User: The target is a DUF2188 domain-containing protein from Natrialbaceae: MPDSDDTEYEWEVMVTADVEHTPRVTADSPDDAEDEAAEYIREEYGATPENVTHETELSDGRHQVCVWAERHFYPTATEATEADALEAAKEEVQREHSVQTSDIRGTSARKIREVPA
The starting design is a 92-residue minibinder: RNRRIRPFLFDYGGGTISLFIVLRDEDDPEYVFVEFRFDRTGDTLWYRVGGRFERITKEEALRIAEEIISLVPDVDEDEEDELFRLLSLLLQ

The two are predicted to dock like this:
Amino acid sequence: MPDSDDTEYEWEVMVTADVEHTPRVTADSPDDAEDEAAEYIREEYGATPENVTHETELSDGRHQVCVWAERHFYPTATEATEADALEAAKEEVQREHSVQTSDIRGTSARKIREVPA
Amino acid sequence: RNRRIRPFLFDYGGGTISLFIVLRDEDDPEYVFVEFRFDRTGDTLWYRVGGRFERITKEEALRIAEEIISLVPDVDEDEEDELFRLLSLLLQ
């Protein structure tokens, strides 16, 4: 049973990971499609594209492009310690975004507030 | 609308450390951030607002941080203090 010395806090955790995206874009060539896809991912997610590869042209004329981009996620967690908050946040990001442990670049936490007992 | 400054100091390893300042604005708060990136190997400091990095000086970083605080209403004193503490750590 927790007591007054086992205070919990709400934490915001920035989890940074490499994430694969496969946007489908309209473009005049595979090279233009890569540029369009990278820009889409950058704008849509505030992400940093790191590897952009044209995969195929679809039957409707659009292009499917594979974009690996560094992304930042900001889950919150309620835990007594920063370490527990970091672990909870990583697990949430892995689950919600299908991110493998090896794709996580790291984490950084800030304490939001003390949670009343 | 929640207009707060949420700083995160992030160590990429290899001598590269970034300070992310996550901001909200009226149109797209989840996607707006400022990044100061320091490369200790080259003793170079970089800055961006969702775009491409540009090289800046340490004095410019301080001025930019002060401008950010002045433009964000309802800044929590603790958030402002934490921002400058982290920026000082980055610039050392």
């Amino acid at each position: 049973m927790p007591d007054s010395d086992d205070t919990e806090y709400e934490w915001e955790v920035m989890v940074t990971a490499d994430v694969e995206h496969t946007p489908r874009v309209t473009a005049d060539s595979p090279d233009d499609a890569e540029d369009e896809a990278a820009e889409y991912i950058r704008e849509e997610y505030g992400a940093t594209p790191e590897n952009v590869t044209h995969e195929t042209e679809l039957s409707d004329g659009r292009h499917q492009v594979c974009v690996w981009a560094e992304r930042h996620f900001y889950p919150t967690a309620t835990e007594a310690t920063e370490a527990d908050a970091l672990e909870a946040a990583k697990e949430e990001v892995q689950r919600e975004h299908s991110v493998q442990t090896s794709d996580i670049r790291g984490t950084s936490a800030r304490k939001i507030r003390e949670v009343p007992a | 609308r929640n207009r707060r400054i949420r700083p995160f100091l992030f160590d990429y390893g290899g001598g590269t450390i970034s300070l992310f300042i996550v901001l909200r604005d009226e149109d797209d708060p989840e996607y707006v951030f400022v990044e100061f990136r320091f490369d200790r190997t080259g003793d170079t400091l970089w800055y961006r607002v969702g775009g491409r990095f540009e090289r800046i000086t340490k004095e410019e970083a301080l001025r930019i941080a002060e401008e950010i605080i002045s433009l964000v209403p309802d800044v929590d004193e603790d958030e402002e203090d934490e921002l400058f503490r982290l920026l000082s750590l980055l610039l050392q």
Where do they meet?

Advisor: On the target's strands, around E12, M14, T16, T48, E70, H72, R105 to S108 and R110, plus Y74 in a loop. The binder's first strand lies along this face, with its L9 backbone hydrogen-bonded to target S108. Every structure and binding effect here is computed, not measured. Edits are always in the binder, and each mutant is compared with the parent, the best design so far.

User: Tell me whether the mutant with F to M at position 8 and F to Y at position 10 gains or loses affinity.

Advisor: It loses a great deal of predicted affinity and has no reliable pose. In the parent, F8 sits among target E12, V13, M14, Y74, S108 and R110, while F10 covers target M14, T16 and R105 to T107. Losing one flat ring or adding a hydroxyl to the other could spoil that fit.

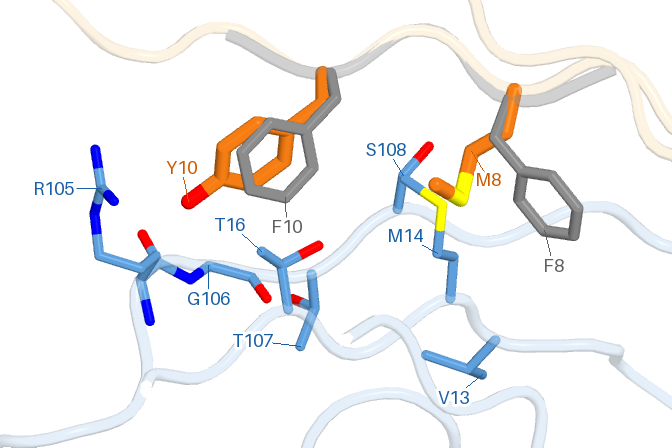
F to M at position 8 and F to Y at position 10, overlaid on the parent's pose near target M14, T16 and S108, with old side chains gray, new ones orange and target residues blue. The close-ups each come from a single predicted structure, whose polar contacts are dashed; the text counts only contacts that most of the models share.

User: Do F to H at position 8 and Y to E at position 12 leave binding unchanged?

Advisor: No, predicted binding falls steeply, and the placement becomes uncertain. Histidine is smaller and more polar than phenylalanine. Binder Y12 hydrogen-bonds to target E70 and leans on R105, so a glutamate there might be repelled by E70.

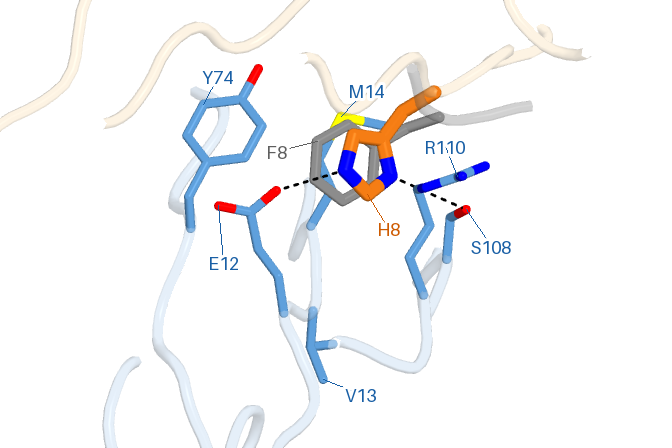
F to H at position 8, near target E12, M14 and Y74.

User: Do Y to R at position 31 and E to V at position 79 help or hurt?

Advisor: They hurt, by prediction. Binder Y31, on strand 3, rests against target Y45, whereas arginine finds no lasting partner. Position 79, in helix 2, is off the interface in both designs. The lost aromatic contact is a plausible cause, but it is not isolated.

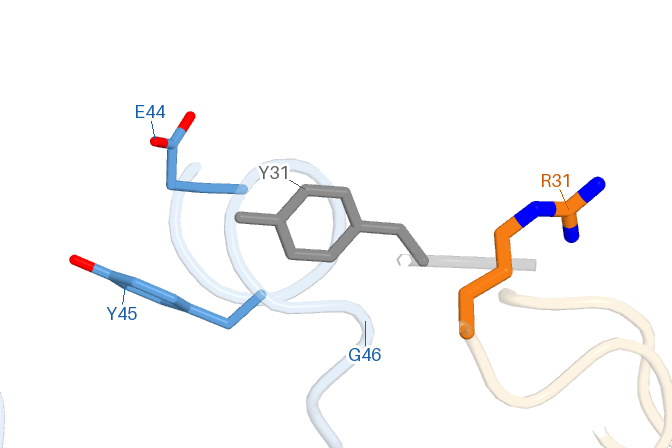
Y to R at position 31, near target E44, Y45 and G46.

User: Does a mutant with F to N at position 8, F to Q at position 10 and Y to R at position 31 outperform the parent?

Advisor: No, it is predicted to underperform badly, with no dependable pose. Polar side chains replace aromatic ones, probably leaving the greasy surface around target M14 poorly covered.

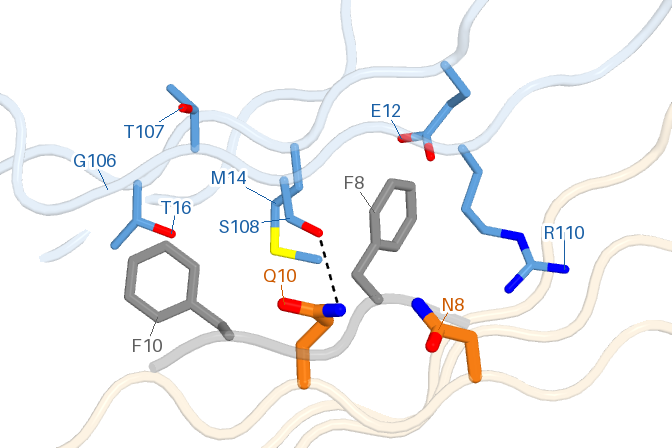
F to N at position 8 and F to Q at position 10, near target M14, T16 and S108.

User: Is affinity gained or lost with R to Y at position 6, F to W at position 8 and F to Y at position 10?

Advisor: Predicted affinity drops sharply, and no clear binding mode emerges. Tyrosine cannot keep binder R6's salt bridge to target E12, and the larger side chains at 8 and 10 may crowd the site. Aromatic character alone seems insufficient.

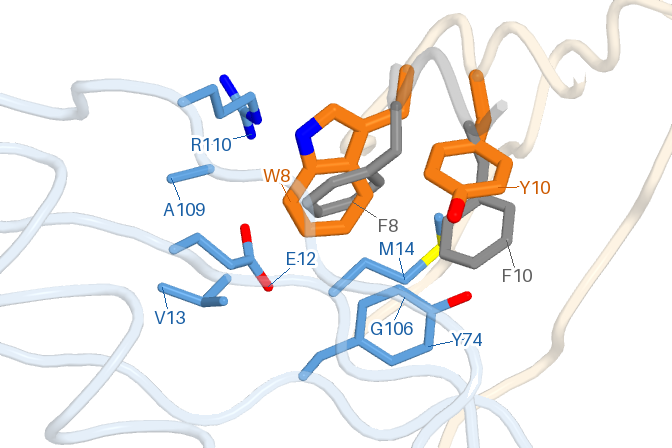
F to W at position 8 and F to Y at position 10, near target M14, Y74 and G106.

User: Is binding unchanged by P to D at position 7, F to L at position 8 and Y to E at position 31?

Advisor: No, it is expected to be far weaker, and the pose is unresolved. Binder P7 only grazes target R110, so the likelier costs are losing F8's broad ring and Y31's contact with target Y45.

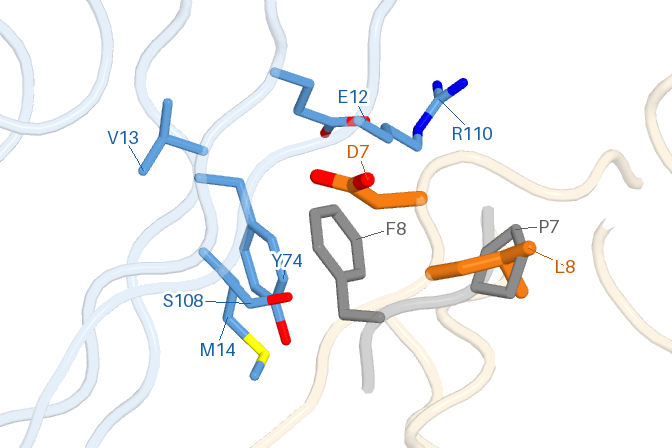
F to L at position 8 and P to D at position 7, overlaid on the parent's pose near target M14, Y74 and R110.

User: Do N to K at position 2, Y to M at position 12 and D to E at position 78 help or hurt?

Advisor: They hurt greatly in the prediction, leaving no trustworthy pose. Methionine cannot reproduce binder Y12's hydrogen bond to target E70, while positions 2 and 78 have no steady contacts in the parent. The blame cannot be divided.

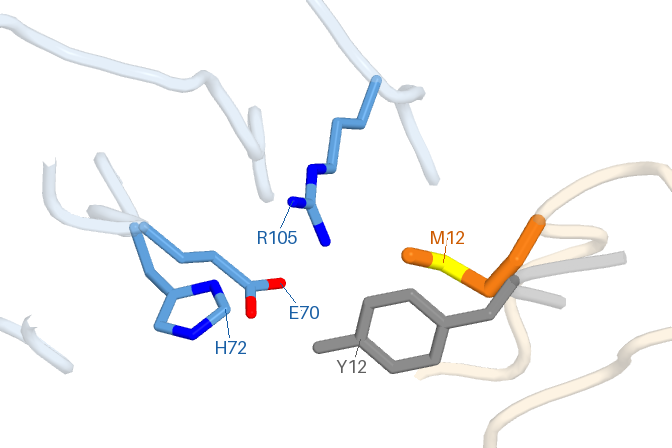
Y to M at position 12, near target E70, H72 and R105.

User: Does the mutant with E to R at position 30 and G to T at position 42 outperform the parent?

Advisor: Yes, it is predicted to bind better and becomes the parent. Both edits are in loops. R30 newly brushes target E43 and E44, where a positive charge may suit better than a negative one, while T42 stays off the interface. Binder Y31 also gains contact with target Y74, and binder F33 with target H72.

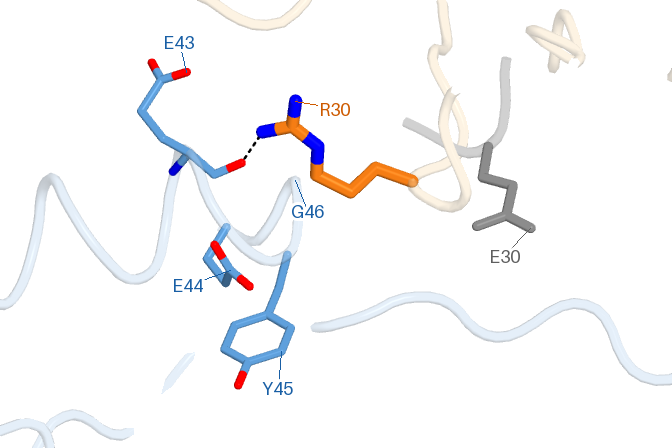
E to R at position 30, near target E43, E44 and Y45.

User: Tell me whether F to Y at position 8 with T to L at position 16 gains or loses affinity.

Advisor: It loses heavily in predicted affinity and cannot be placed with confidence. Binder T16, on strand 2, makes no lasting target contact. The added hydroxyl at 8 may disturb the site around target M14, though the leucine could also affect the binder's fold.

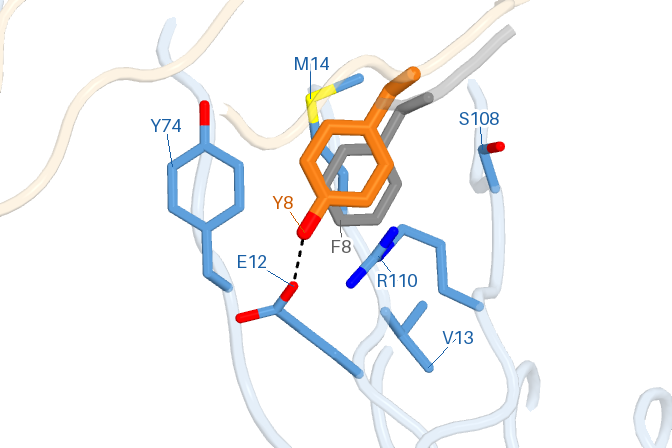
F to Y at position 8, near target E12, M14 and Y74.

User: Do F to Y at position 8, F to M at position 10 and V to Q at position 49 leave binding unchanged?

Advisor: No, modelled binding goes down, and the pose shifts. Y8 hydrogen-bonds to target E12 but loses contact with V13 and R110, and M10 no longer reaches target R105. Binder R30 replaces R6 in the salt bridge to target E12, and binder Y12 leaves target E70. Loop position 49 stays off the interface.

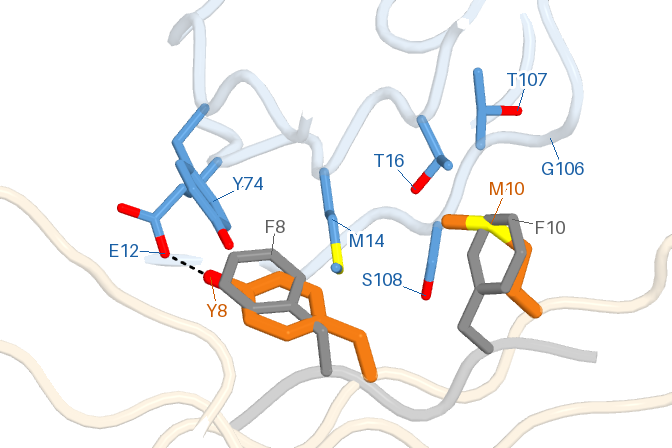
F to Y at position 8 and F to M at position 10, near target E12, M14 and T16.

User: Do V to F at position 22, Y to H at position 31 and F to Y at position 33 help or hurt?

Advisor: They are predicted to hurt severely, with no settled pose. In the parent, V22 and Y31 touch target Y74, and F33 touches target H72. Extra bulk at 22 or added polarity at 31 and 33 may upset this patch.

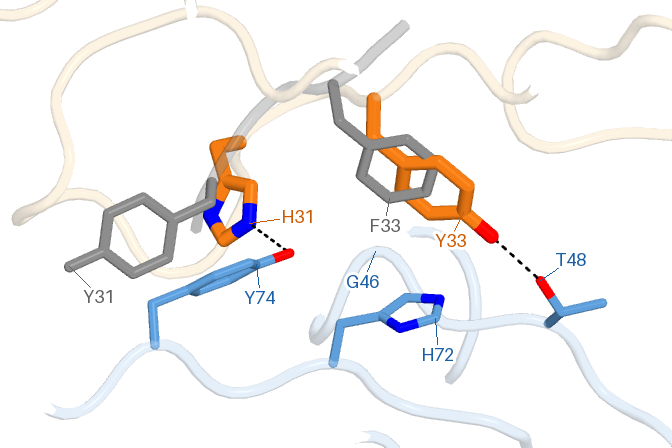
Y to H at position 31 and F to Y at position 33, near target H72 and Y74.

User: Do F to Y at position 8 and F to M at position 10, on their own, outperform the parent?

Advisor: No, the mutant underperforms in the prediction, so the pair falls short even without the edit at 49. Y8 again hydrogen-bonds to target E12, and binder R48 gains a salt bridge to target E70. These apparently do not offset the altered packing, as position 10 loses target R105 and binder Y12 stops resting against E70.

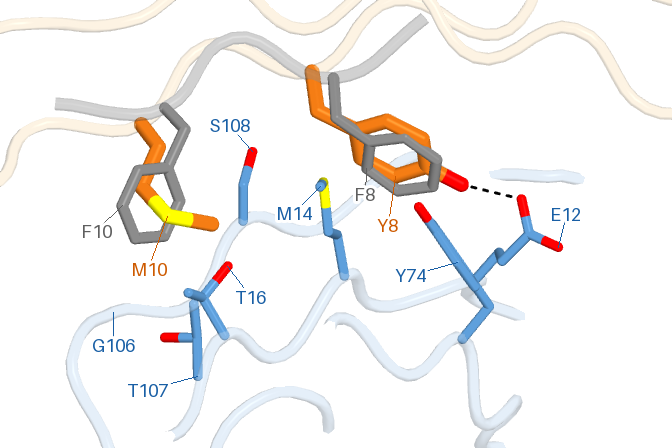
F to Y at position 8 and F to M at position 10, near target M14, Y74 and T107.

User: Is affinity gained or lost with R to W at position 6 and F to L at position 8?

Advisor: Much is lost, by prediction. The binder shifts, and W6 occupies F8's former site, leaving L8 only target M14 and S108. Binder L9's backbone hydrogen bond to S108 disappears, suggesting that the large ring pulls the strand out of register.

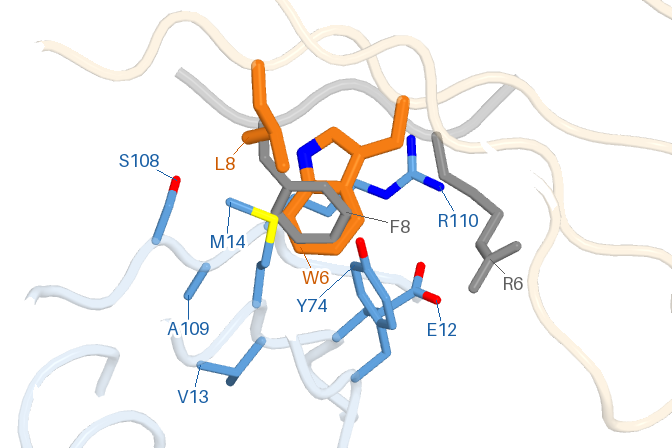
R to W at position 6 and F to L at position 8, near target M14, Y74 and R110.

User: Is binding unchanged by R to I at position 6, F to M at position 10 and V to A at position 34?

Advisor: No, predicted binding goes up, and this becomes the parent. I6 gives up the salt bridge to target E12 but lies against R110 without a competing positive charge. M10 trades target R105 for S108, and position 34 stays off the interface. The pose shifts, bringing binder V22 onto target M14 while binder Y12 leaves target E70 and Y31 leaves Y74. Relieved repulsion may contribute, but no edit is isolated.

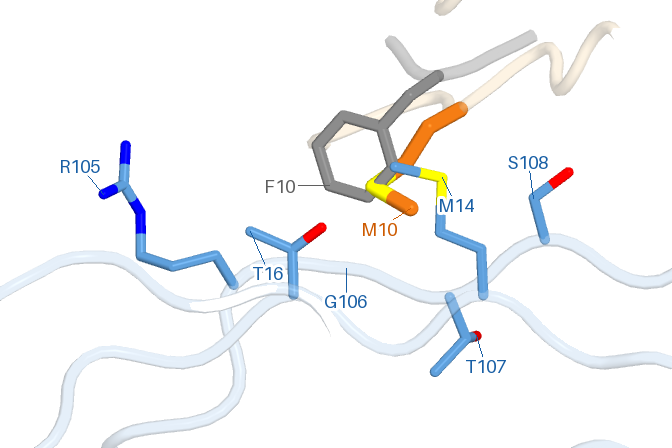
F to M at position 10, near target M14, T16 and G106 to S108.

User: Do I to T at position 6, F to Y at position 8 and L to Q at position 9 help or hurt?

Advisor: They hurt a lot in the model. T6 still touches target R110, and Q9 keeps the backbone bond to target S108. Y8 hydrogen-bonds to target E12 but loses R110. Such small contact changes hardly explain the drop, though a more polar strand may pack less well.

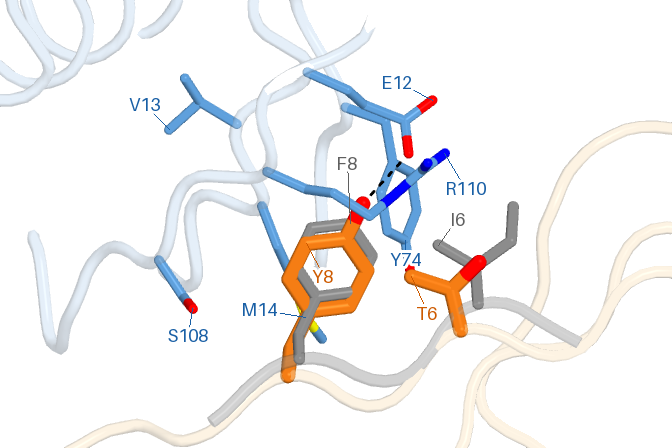
F to Y at position 8 and I to T at position 6, near target E12 and R110.

User: Does the mutant with I to D at position 6 and L to K at position 71 outperform the parent?

Advisor: No, its predicted binding is far weaker. D6 forms a salt bridge with target R110 but sits near target E12, so attraction comes with repulsion. Binder M10 loses target S108, and binder V22 loses target M14. K71, off the interface in helix 1, might also unsettle the fold.

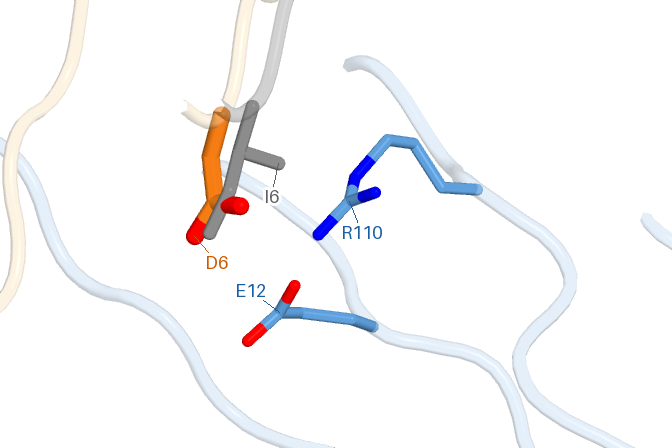
I to D at position 6, near target E12 and R110.

User: Tell me whether F to Y at position 8 with E to D at position 77 gains or loses affinity.

Advisor: It loses predicted affinity. Y8 keeps its neighbors and adds a hydrogen bond to target E12, while position 77, in helix 2, touches no target residue steadily. The hydroxyl is the likelier cause, perhaps because taking it out of water costs more than the bond returns.

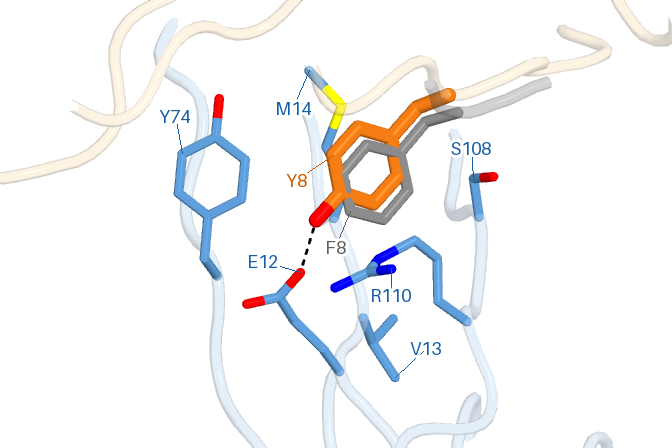
F to Y at position 8, near target E12, M14 and R110.

User: Do Y to M at position 12, G to N at position 14 and W to Y at position 46 leave binding unchanged?

Advisor: No, computed binding rises, making this the parent. M12 rests on target R105 as the tyrosine did, and binder N14 and Y46 are off the interface. Binder E35 and R37 even approach like charges, target E70 and R105 respectively, so the contacts do not explain the gain. Unlike in the earlier methionine mutant, the replaced tyrosine has no bond to E70 to lose, which may matter.

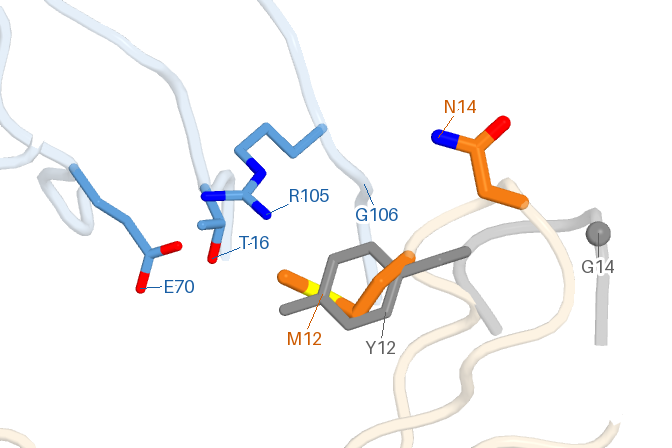
Y to M at position 12 and G to N at position 14, near target E70 and R105.

User: Do I to V at position 6, L to V at position 9 and M to F at position 10 help or hurt?

Advisor: They hurt badly by prediction, and the pose becomes uncertain. Valine offers target R110 less surface, and branching at 9 might disturb the backbone bond to target S108. Phenylalanine fits at 10 in the starting design but may not suit the shifted pose.

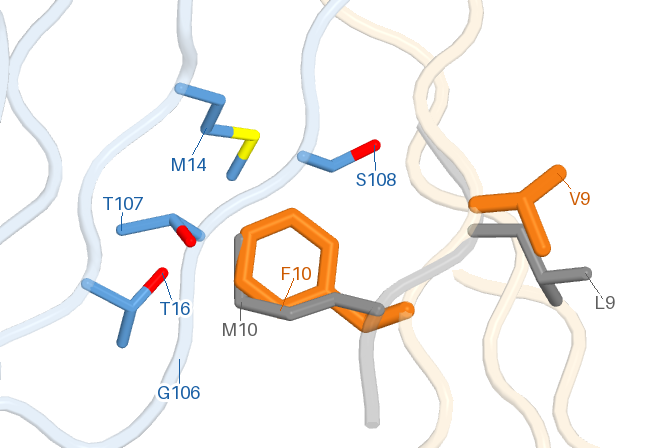
M to F at position 10 and L to V at position 9, near target M14, T16 and S108.

User: Which design is best overall, and what does this target want?

Advisor: The current parent, with a confident modelled interface and far better predicted binding than the start: RNRRIIPFLMDMGNGTISLFIVLRDEDDPRYVFAEFRFDRTTDTLYYRVGGRFERITKEEALRIAEEIISLVPDVDEDEEDELFRLLSLLLQ

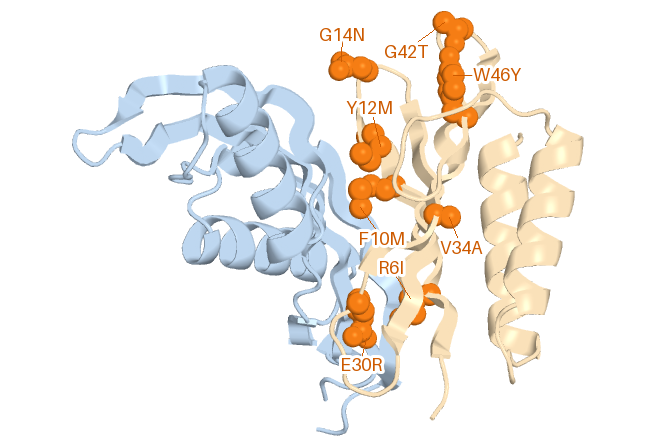
The whole final complex, with the target pale blue, the binder pale orange and side chains that differ from the start as orange spheres.

The predictions favor a largely hydrophobic first strand, held by the binder's L9 backbone against target S108. Position 8 wants phenylalanine, among target E12, M14, Y74, S108 and R110: every mutant replacing it fares worse. Isoleucine at 6 lies against target R110, and methionines at 10 and 12 cover target M14, T16 and R105 to S108, though each arrives with other edits and methionine also appears in weaker mutants.

Around that strand, binder F20, V22 and V32 provide nonpolar cover for target M14, H72 and Y74, while binder R30 and R48 form salt bridges with target E12 and E70 respectively. The predictions argue against polar residues at 8 and 10, acid or bulky rings at 6, and trading close packing for an extra hydrogen bond or salt bridge.